Fitting a nanobody to D-alanine–poly(phosphoribitol) ligase subunit 2

An exposed phenylalanine juts from a helix of the bacterial protein D-alanine–poly(phosphoribitol) ligase subunit 2, with valines to one side and acidic residues to the other. Our starting nanobody wraps around that ring. None of these binders has been made or tested, so every structure and binding effect here is a prediction.

The target: METLLKILAELRPDVDFEENKELVDSGELDSFDIVSLVGELCEAYEIQIGAEDIIPENFNSVEAIMALVKRLQED

The starting nanobody: QVQLQESGGGLVQAGDSLRLSCAASGRTSNIRVMGWFRQAPGKEREFVAASGYISFYDDSVKGRFTISRNNAKNTVYLQMNSLKPEDTAVYYCVARARVRPRGSGPSPLVDYWGQGTQVTVSS

Modelled complex:
Amino acid sequence: METLLKILAELRPDVDFEENKELVDSGELDSFDIVSLVGELCEAYEIQIGAEDIIPENFNSVEAIMALVKRLQED
Amino acid sequence: QVQLQESGGGLVQAGDSLRLSCAASGRTSNIRVMGWFRQAPGKEREFVAASGYISFYDDSVKGRFTISRNNAKNTVYLQMNSLKPEDTAVYYCVARARVRPRGSGPSPLVDYWGQGTQVTVSS
């Protein structure tokens, strides 16, 4: 969790990630942000994120992003 | 700290192909992601494709456009096949890079943009 919050703050310091539960659906994060985030997550957590994982349900909140990471770490 | 130079735009007919190039210079080791946006007259700039750990495409271009990267040359390419008049726009290269990659505190990501290259697709 601490690592994820640091990644998010470095990507978009202007966004309140803990308050927003519609990060993708509201347009607060765009597709370029998501590609950037995916790269940082894959490097930091040593996981592989594929295009099939890039759906709004996985990125709309910090909790959703962390759940995606944990699920991919179990593979 | 990062400069981007686009090339390869032009005027083509519907169904044609074009290949855009974007060469990065400066502090290129700090670049984390490169990609393309486009803006048609009277419209907002929209995402086209990005190349980082994975490649990702807007639905409107998926299957027709391919992004690729030559890391040795710090160059990203956009192969645009089966072009449509709706693809007419100024295409902008973008690079997202770290400003202060290591040290105490956050190391934020900053976007650098090229000047754009015009792609015009006639019907």

Numbering runs sequentially along each chain, without an antibody scheme. At the outset, the nanobody's Val33, Phe37, Phe47, Ala50 and Val94 surround that ring, target Phe32. Its CDR2 loop covers a greasy patch around target Val35, while arginines from CDR1 and CDR3 meet the acids. Every swap is in the nanobody, and each variant is compared with the reference, the best design up to that point.

1. Does Gly35→Met/Gly52→Asp/Ile54→Thr/Phe56→Gln enhance binding? No, predicted binding falls sharply, and no reliable pose emerges. In the reference, the nanobody's Ile54 and Phe56 cover target Val35, Val38 and Ile54, and the two glycines skim target Phe32 and Val35. Polar groups probably suit that greasy surface poorly, and larger side chains may not fit, but the four effects cannot be separated.

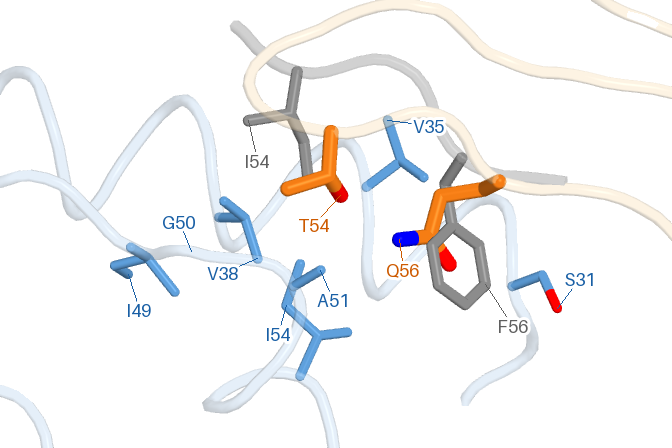
Ile54→Thr and Phe56→Gln near target Val35, Val38 and Ile54, with old side chains gray, new ones orange and target residues blue. The close-ups each come from a single predicted structure, whose polar contacts are dashed; some don't hold up in repeat predictions, and the text doesn't count them.

2. Is Val33→Thr a stronger binder? No, it is predicted to bind about as well. This CDR1 position rests against target Phe32 and Ser36 either way. Threonine has nearly the shape of valine, which seems to matter more here than its added hydroxyl.

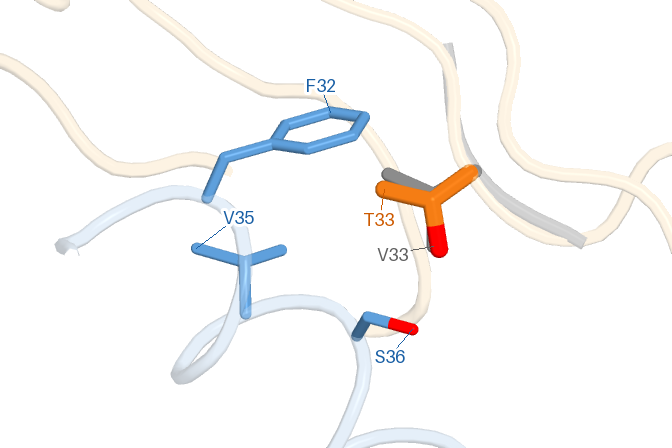
Val33→Thr beside target Phe32, Val35 and Ser36.

3. Suppose we claim that Ile54→Val/Leu109→Met beats the reference: agree or disagree? Disagree; the two are computed to be about equal. The shorter valine only grazes target Val38 and Ile54, where isoleucine sat snugly. In CDR3, Met109 trades contact with target Leu11 for Glu40 but keeps the backbone-to-backbone hydrogen bond with target Glu10.

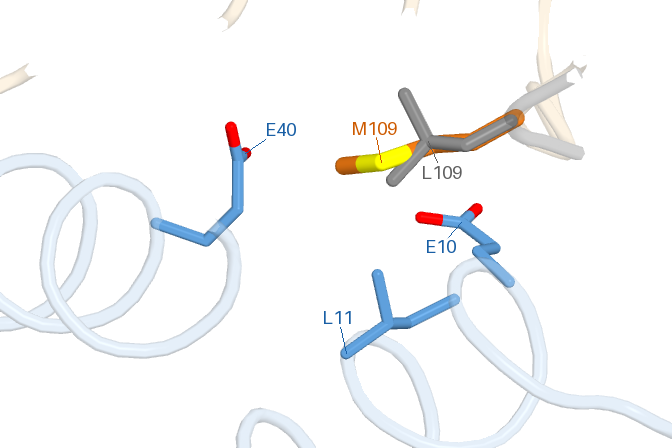
Leu109→Met among target Glu10, Leu11 and Glu40.

4. Is Met34→Trp a gain or a loss for binding? Seemingly neither; the prediction is a wash. Both residues at this CDR1 position barely reach target Phe32, so the big indole ring adds no real contact surface.

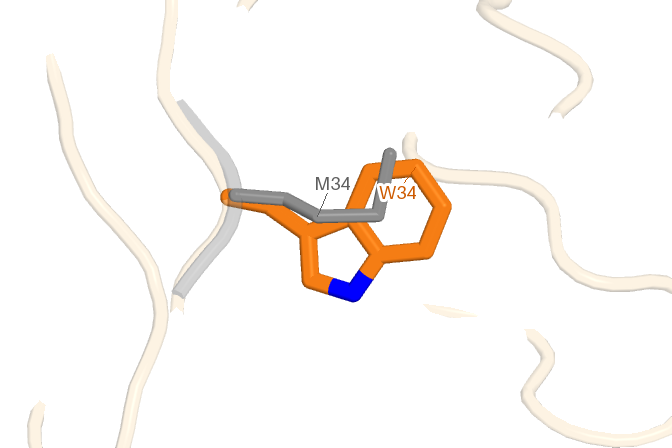
Met34→Trp, with no target residue near enough to draw.

5. Does Val33→Thr/Gly52→Ser/Phe56→Tyr/Pro108→Val enhance binding? Yes, predicted binding improves, and this becomes the reference. Where glycine only brushed target Val35, Ser52 nestles against it and hydrogen-bonds to its backbone. Thr33 and Tyr56 keep their predecessors' contacts, and Val108 stays peripheral. Nearby, the nanobody's Ser107 exchanges a backbone hydrogen bond to target Glu10 for a side-chain one, and Leu109 settles against that glutamate. Ser52 is an appealing explanation, though no variant isolates it.

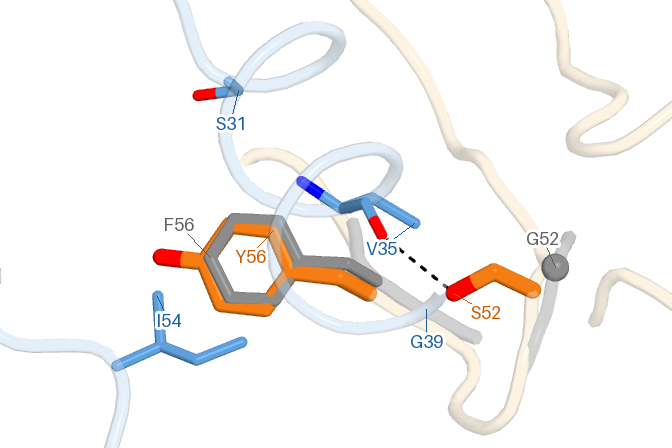
Phe56→Tyr and Gly52→Ser with target Ser31, Val35, Gly39 and Ile54.

6. Is Ala50→Asn a stronger binder? No, it is predicted to be much weaker. Asparagine still touches target Phe32 and Val35, but its neighbors suffer: the nanobody's Phe47 loses Phe32, Ser52 loses its packing against Val35, and Thr33 loses target Ser36. A hydrogen bond gained between Arg96 and that serine does not compensate. The amide is probably too large and polar for this tight, greasy spot in CDR2.

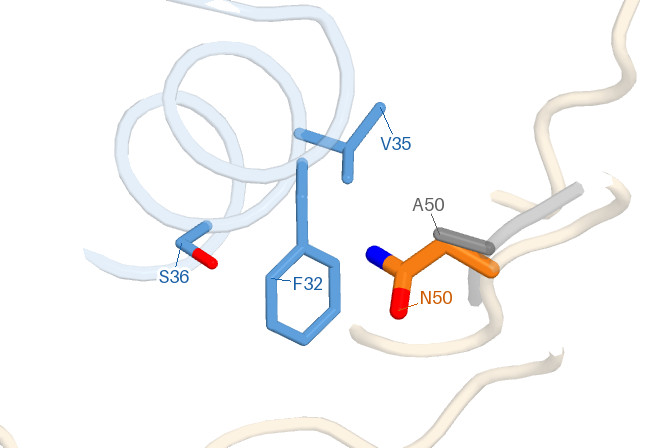
Ala50→Asn against target Phe32, Val35 and Ser36.

7. Would you agree that Ser52→Ile/Leu109→Arg binds better than the reference? You should disagree; it is predicted to be far worse, with no dependable pose. Isoleucine cannot make Ser52's side-chain hydrogen bond to target Val35 and needs more room. Arginine puts a charge where leucine lay against target Glu10 and Leu11, close to the nanobody's own arginines. Either swap could be responsible.

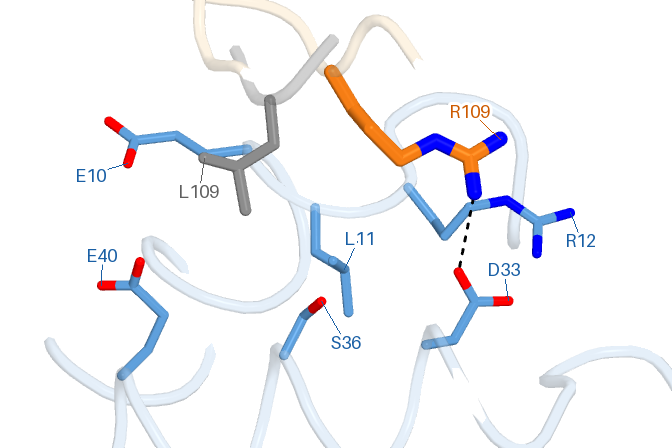
Leu109→Arg near target Glu10, Leu11, Asp33 and Glu40.

8. Is Ala50→Arg/Ser51→Thr/Ser107→Pro/Leu109→Met a gain or a loss? Seemingly a heavy loss, and the prediction finds no convincing placement. Arginine at the small site facing target Phe32 and Val35 is the natural suspect, given the asparagine result. Proline also removes Ser107's hydrogen bond to target Glu10. Ser51 had little contact to lose, and Met109 was tolerated earlier.

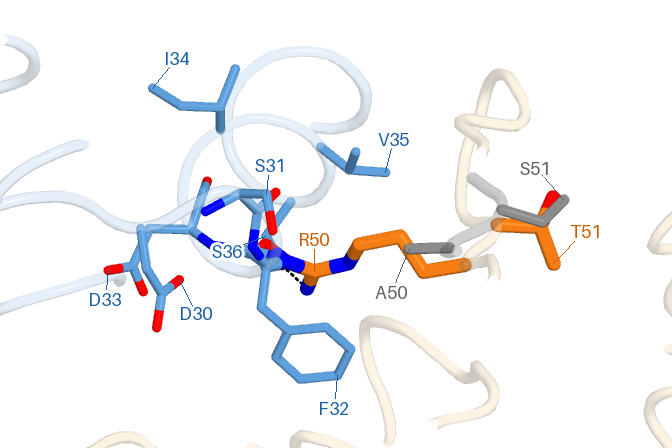
Ala50→Arg and Ser51→Thr by the target stretch from Asp30 to Ser36.

9. Does Tyr53→Arg/Tyr56→Ile/Arg98→Lys/Val108→Gln enhance binding? No, predicted binding is essentially unaltered, so the reference stays. Lys98 preserves the salt bridges to target Glu10 and Glu40. Ile56 gives up target Ser31 but still covers target Val35 and Ile54. Arg53 lies against target Gly39 and Cys42 where tyrosine met Cys42 and Glu43, and Gln108 remains at the fringe. Retaining the charge at 98 and the grease at 56 may be enough.

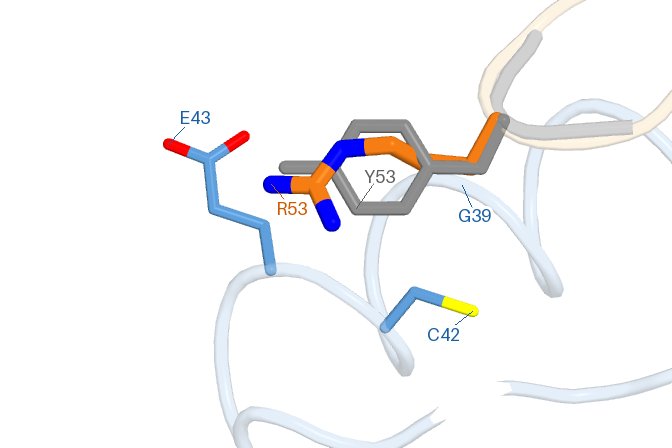
Tyr53→Arg alongside target Gly39, Cys42 and Glu43.

10. Is Arg96→Phe/Ser107→Phe a stronger binder? No, it is modelled as weaker, and in a different pose. These CDR3 swaps remove the salt bridge to target Asp33 and the hydrogen bond to target Glu10. Phe96 now meets target Ser31 and Phe32, while Phe107 lands among target Val24, Ile34, Ile54 and Phe59, its backbone bonding to that of Ile54. The new greasy contacts apparently do not repay the loss of the original arrangement.

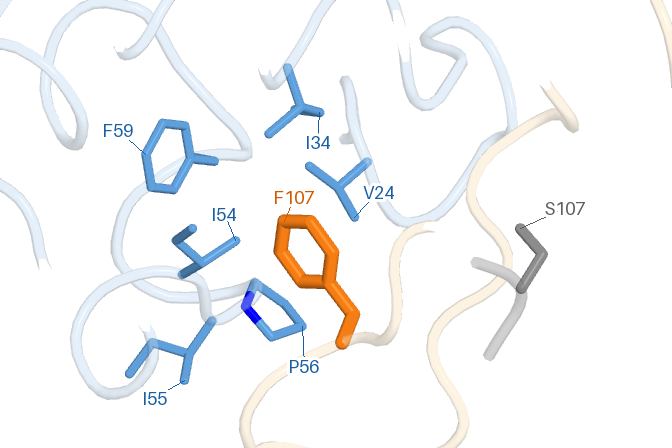
Ser107→Phe with the old binder laid onto the new pose, near target Val24, Ile34, Ile54 and Phe59.

11. Someone claims that Met34→Trp/Ile54→Val is a better binder: agree or disagree? Agree; it is predicted to bind better and takes over as the reference. The nanobody's Val54 keeps target Val38 and shifts from target Ile54 toward Gly50 and Ala51, while Trp34 still hardly meets Phe32. Both swaps appeared in neutral variants of the starting design, so the gain may depend on their pairing or on the swaps adopted since.

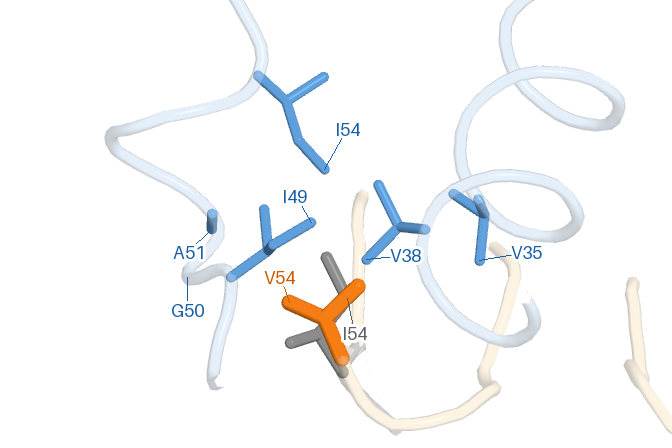
Ile54→Val near target Val38, Gly50, Ala51 and Ile54.

12. Is Arg96→Tyr a gain or a loss? Seemingly a large loss in predicted binding. Tyrosine keeps arginine's contacts with target Leu11, Phe32 and Ser36, but offers target Asp33 only a hydrogen bond in place of a salt bridge. The nanobody's Leu109 also loses its packing against target Glu10. This lone swap suggests that the positive charge matters, consistent with the earlier variant carrying Phe96.

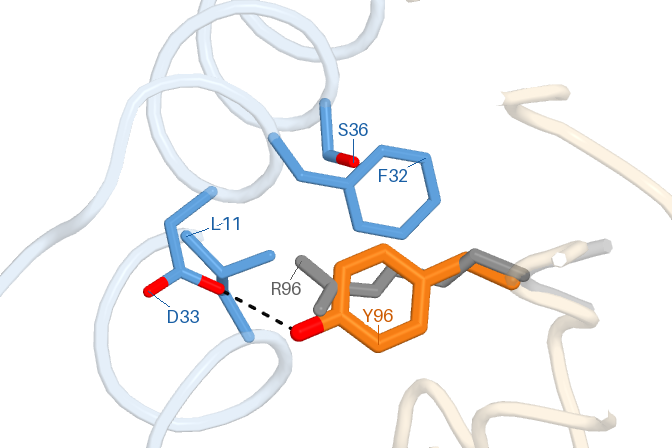
Arg96→Tyr among target Leu11, Phe32, Asp33 and Ser36.

13. Does Val54→Pro/Ser107→Ile enhance binding? No, it greatly reduces predicted binding. Pro54 holds target Val38 but lets go of Gly50 and Ala51, and the nanobody's Tyr56 slips off target Ser31. Ile107 has no hydroxyl for target Glu10 and scarcely reaches it. Although Arg96 gains packing against target Asp33, both CDR2 and CDR3 seem to loosen.

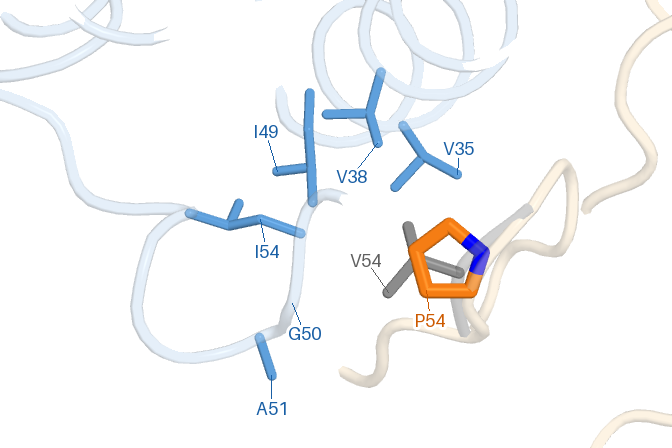
Val54→Pro near target Val38, Gly50 and Ala51.

14. Is Thr33→Val/Tyr53→Ala/Tyr56→Phe/Leu109→Met a stronger binder? No, it is expected to bind about as well, and none of it is kept. Phe56 matches tyrosine's contacts, and Met109 adds target Glu40 to leucine's. Meanwhile Val33 loses target Val35, Ala53 loses target Glu43, and the nanobody's Arg96 no longer rests on target Ser36. Gains and losses may be cancelling.

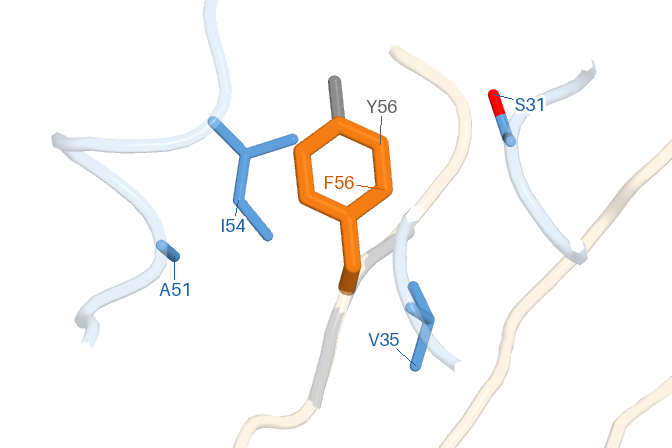
Tyr56→Phe over target Ser31, Val35, Ala51 and Ile54.

15. Would you agree that Tyr53→Ala by itself beats the reference? You should agree; predicted binding improves, making this the new reference. Alanine keeps the contact with target Cys42 and drops the one with Glu43. Contacts alone do not explain the gain, though a bulky ring may be a burden at this edge of CDR2. The other three swaps in the previous variant apparently offset the benefit between them.

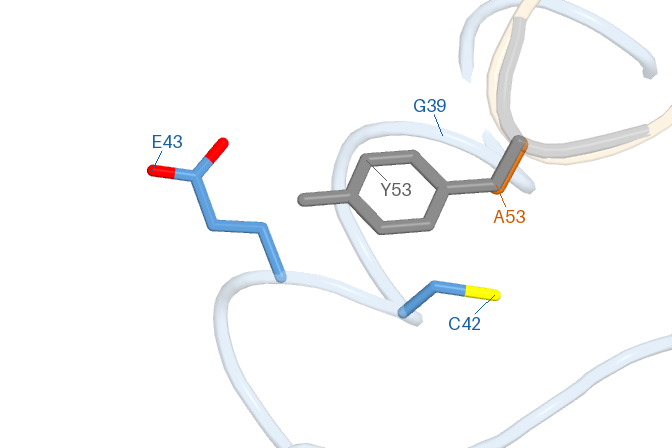
Tyr53→Ala beside target Gly39, Cys42 and Glu43.

16. Is Ser107→Thr a gain or a loss? Seemingly neither; it is computed to be level with the reference. Threonine retains a hydroxyl and the hydrogen bond to target Glu10, and its extra methyl adds no contact.

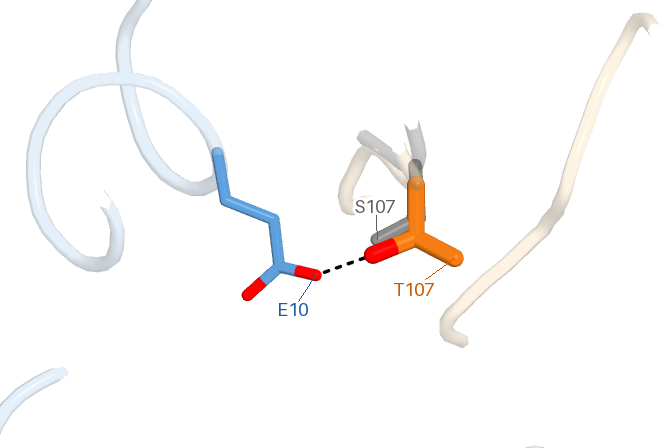
Ser107→Thr next to target Glu10.

17. Does Gly35→Phe/Tyr56→Gly enhance binding? No, predicted binding drops steeply. The nanobody's Phe35 now presses on target Phe32, but Thr33 loses that ring and Ser36, and Arg32 loses its salt bridge to target Glu40. Gly56 leaves target Ser31, Val35 and Ile54 largely uncovered, although Val54 picks up the latter two. Crowding at one site and a hole at the other could both contribute.

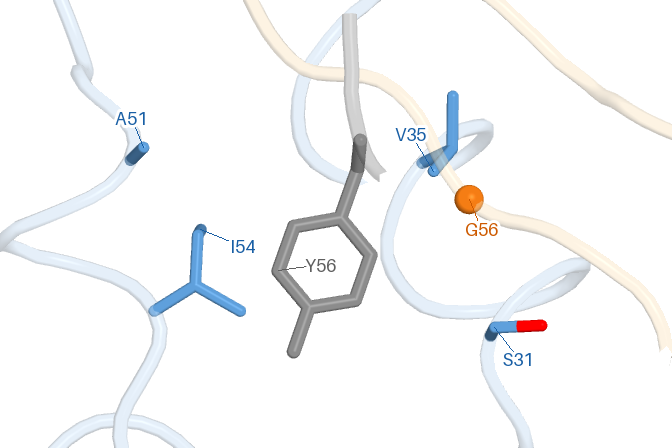
Tyr56→Gly near target Ser31, Val35, Ala51 and Ile54.

The best design overall is variant 15, carrying Val33→Thr/Met34→Trp/Gly52→Ser/Tyr53→Ala/Ile54→Val/Phe56→Tyr/Pro108→Val. It is predicted to bind far better than the starting nanobody, with a confidently modelled interface.

Its sequence: QVQLQESGGGLVQAGDSLRLSCAASGRTSNIRTWGWFRQAPGKEREFVAASSAVSYYDDSVKGRFTISRNNAKNTVYLQMNSLKPEDTAVYYCVARARVRPRGSGPSVLVDYWGQGTQVTVSS

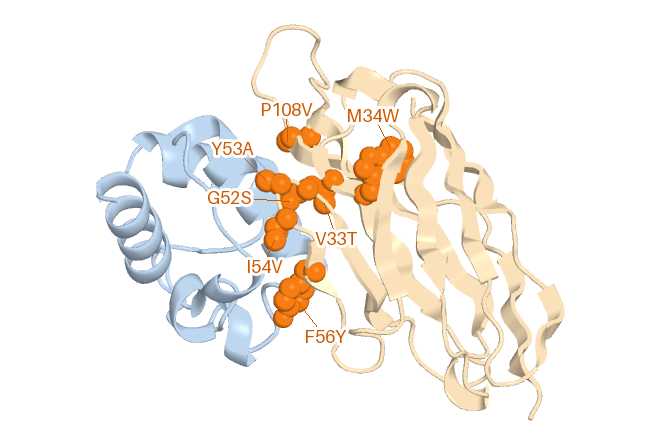
The whole final complex, target pale blue and nanobody pale orange, with side chains that differ from the start as orange spheres.

So what does this target want? Around its Phe32, the predictions favor a snug cradle made of the nanobody's Thr33 or Val33, Phe37, Phe47, Ala50 and Val94. Position 50 should stay small and nonpolar. Gly35 is probably best left alone, although it was only enlarged alongside other swaps.

Over the target's Val35 and Val38, they favor a compact CDR2: Ser52 bonding to the target backbone, a small Ala53 at the rim, Val54, and a substantial hydrophobic side chain at 56, such as tyrosine. Variants with aspartate or isoleucine at 52, threonine or proline at 54, or glutamine or glycine at 56 all fare badly in the models, though none isolates the cause.

On the acidic side, they favor keeping the nanobody's Arg96 against target Asp33, Arg32 against Glu40 and Glu43, and arginine or lysine at 98 between Glu10 and Glu40. Target Glu10 also takes a small hydroxyl from nanobody position 107 and a backbone hydrogen bond from 109, where leucine or methionine fits. Above all, the predictions argue against crowding the pocket around target Phe32 or trading the charge of Arg96 for an aromatic ring.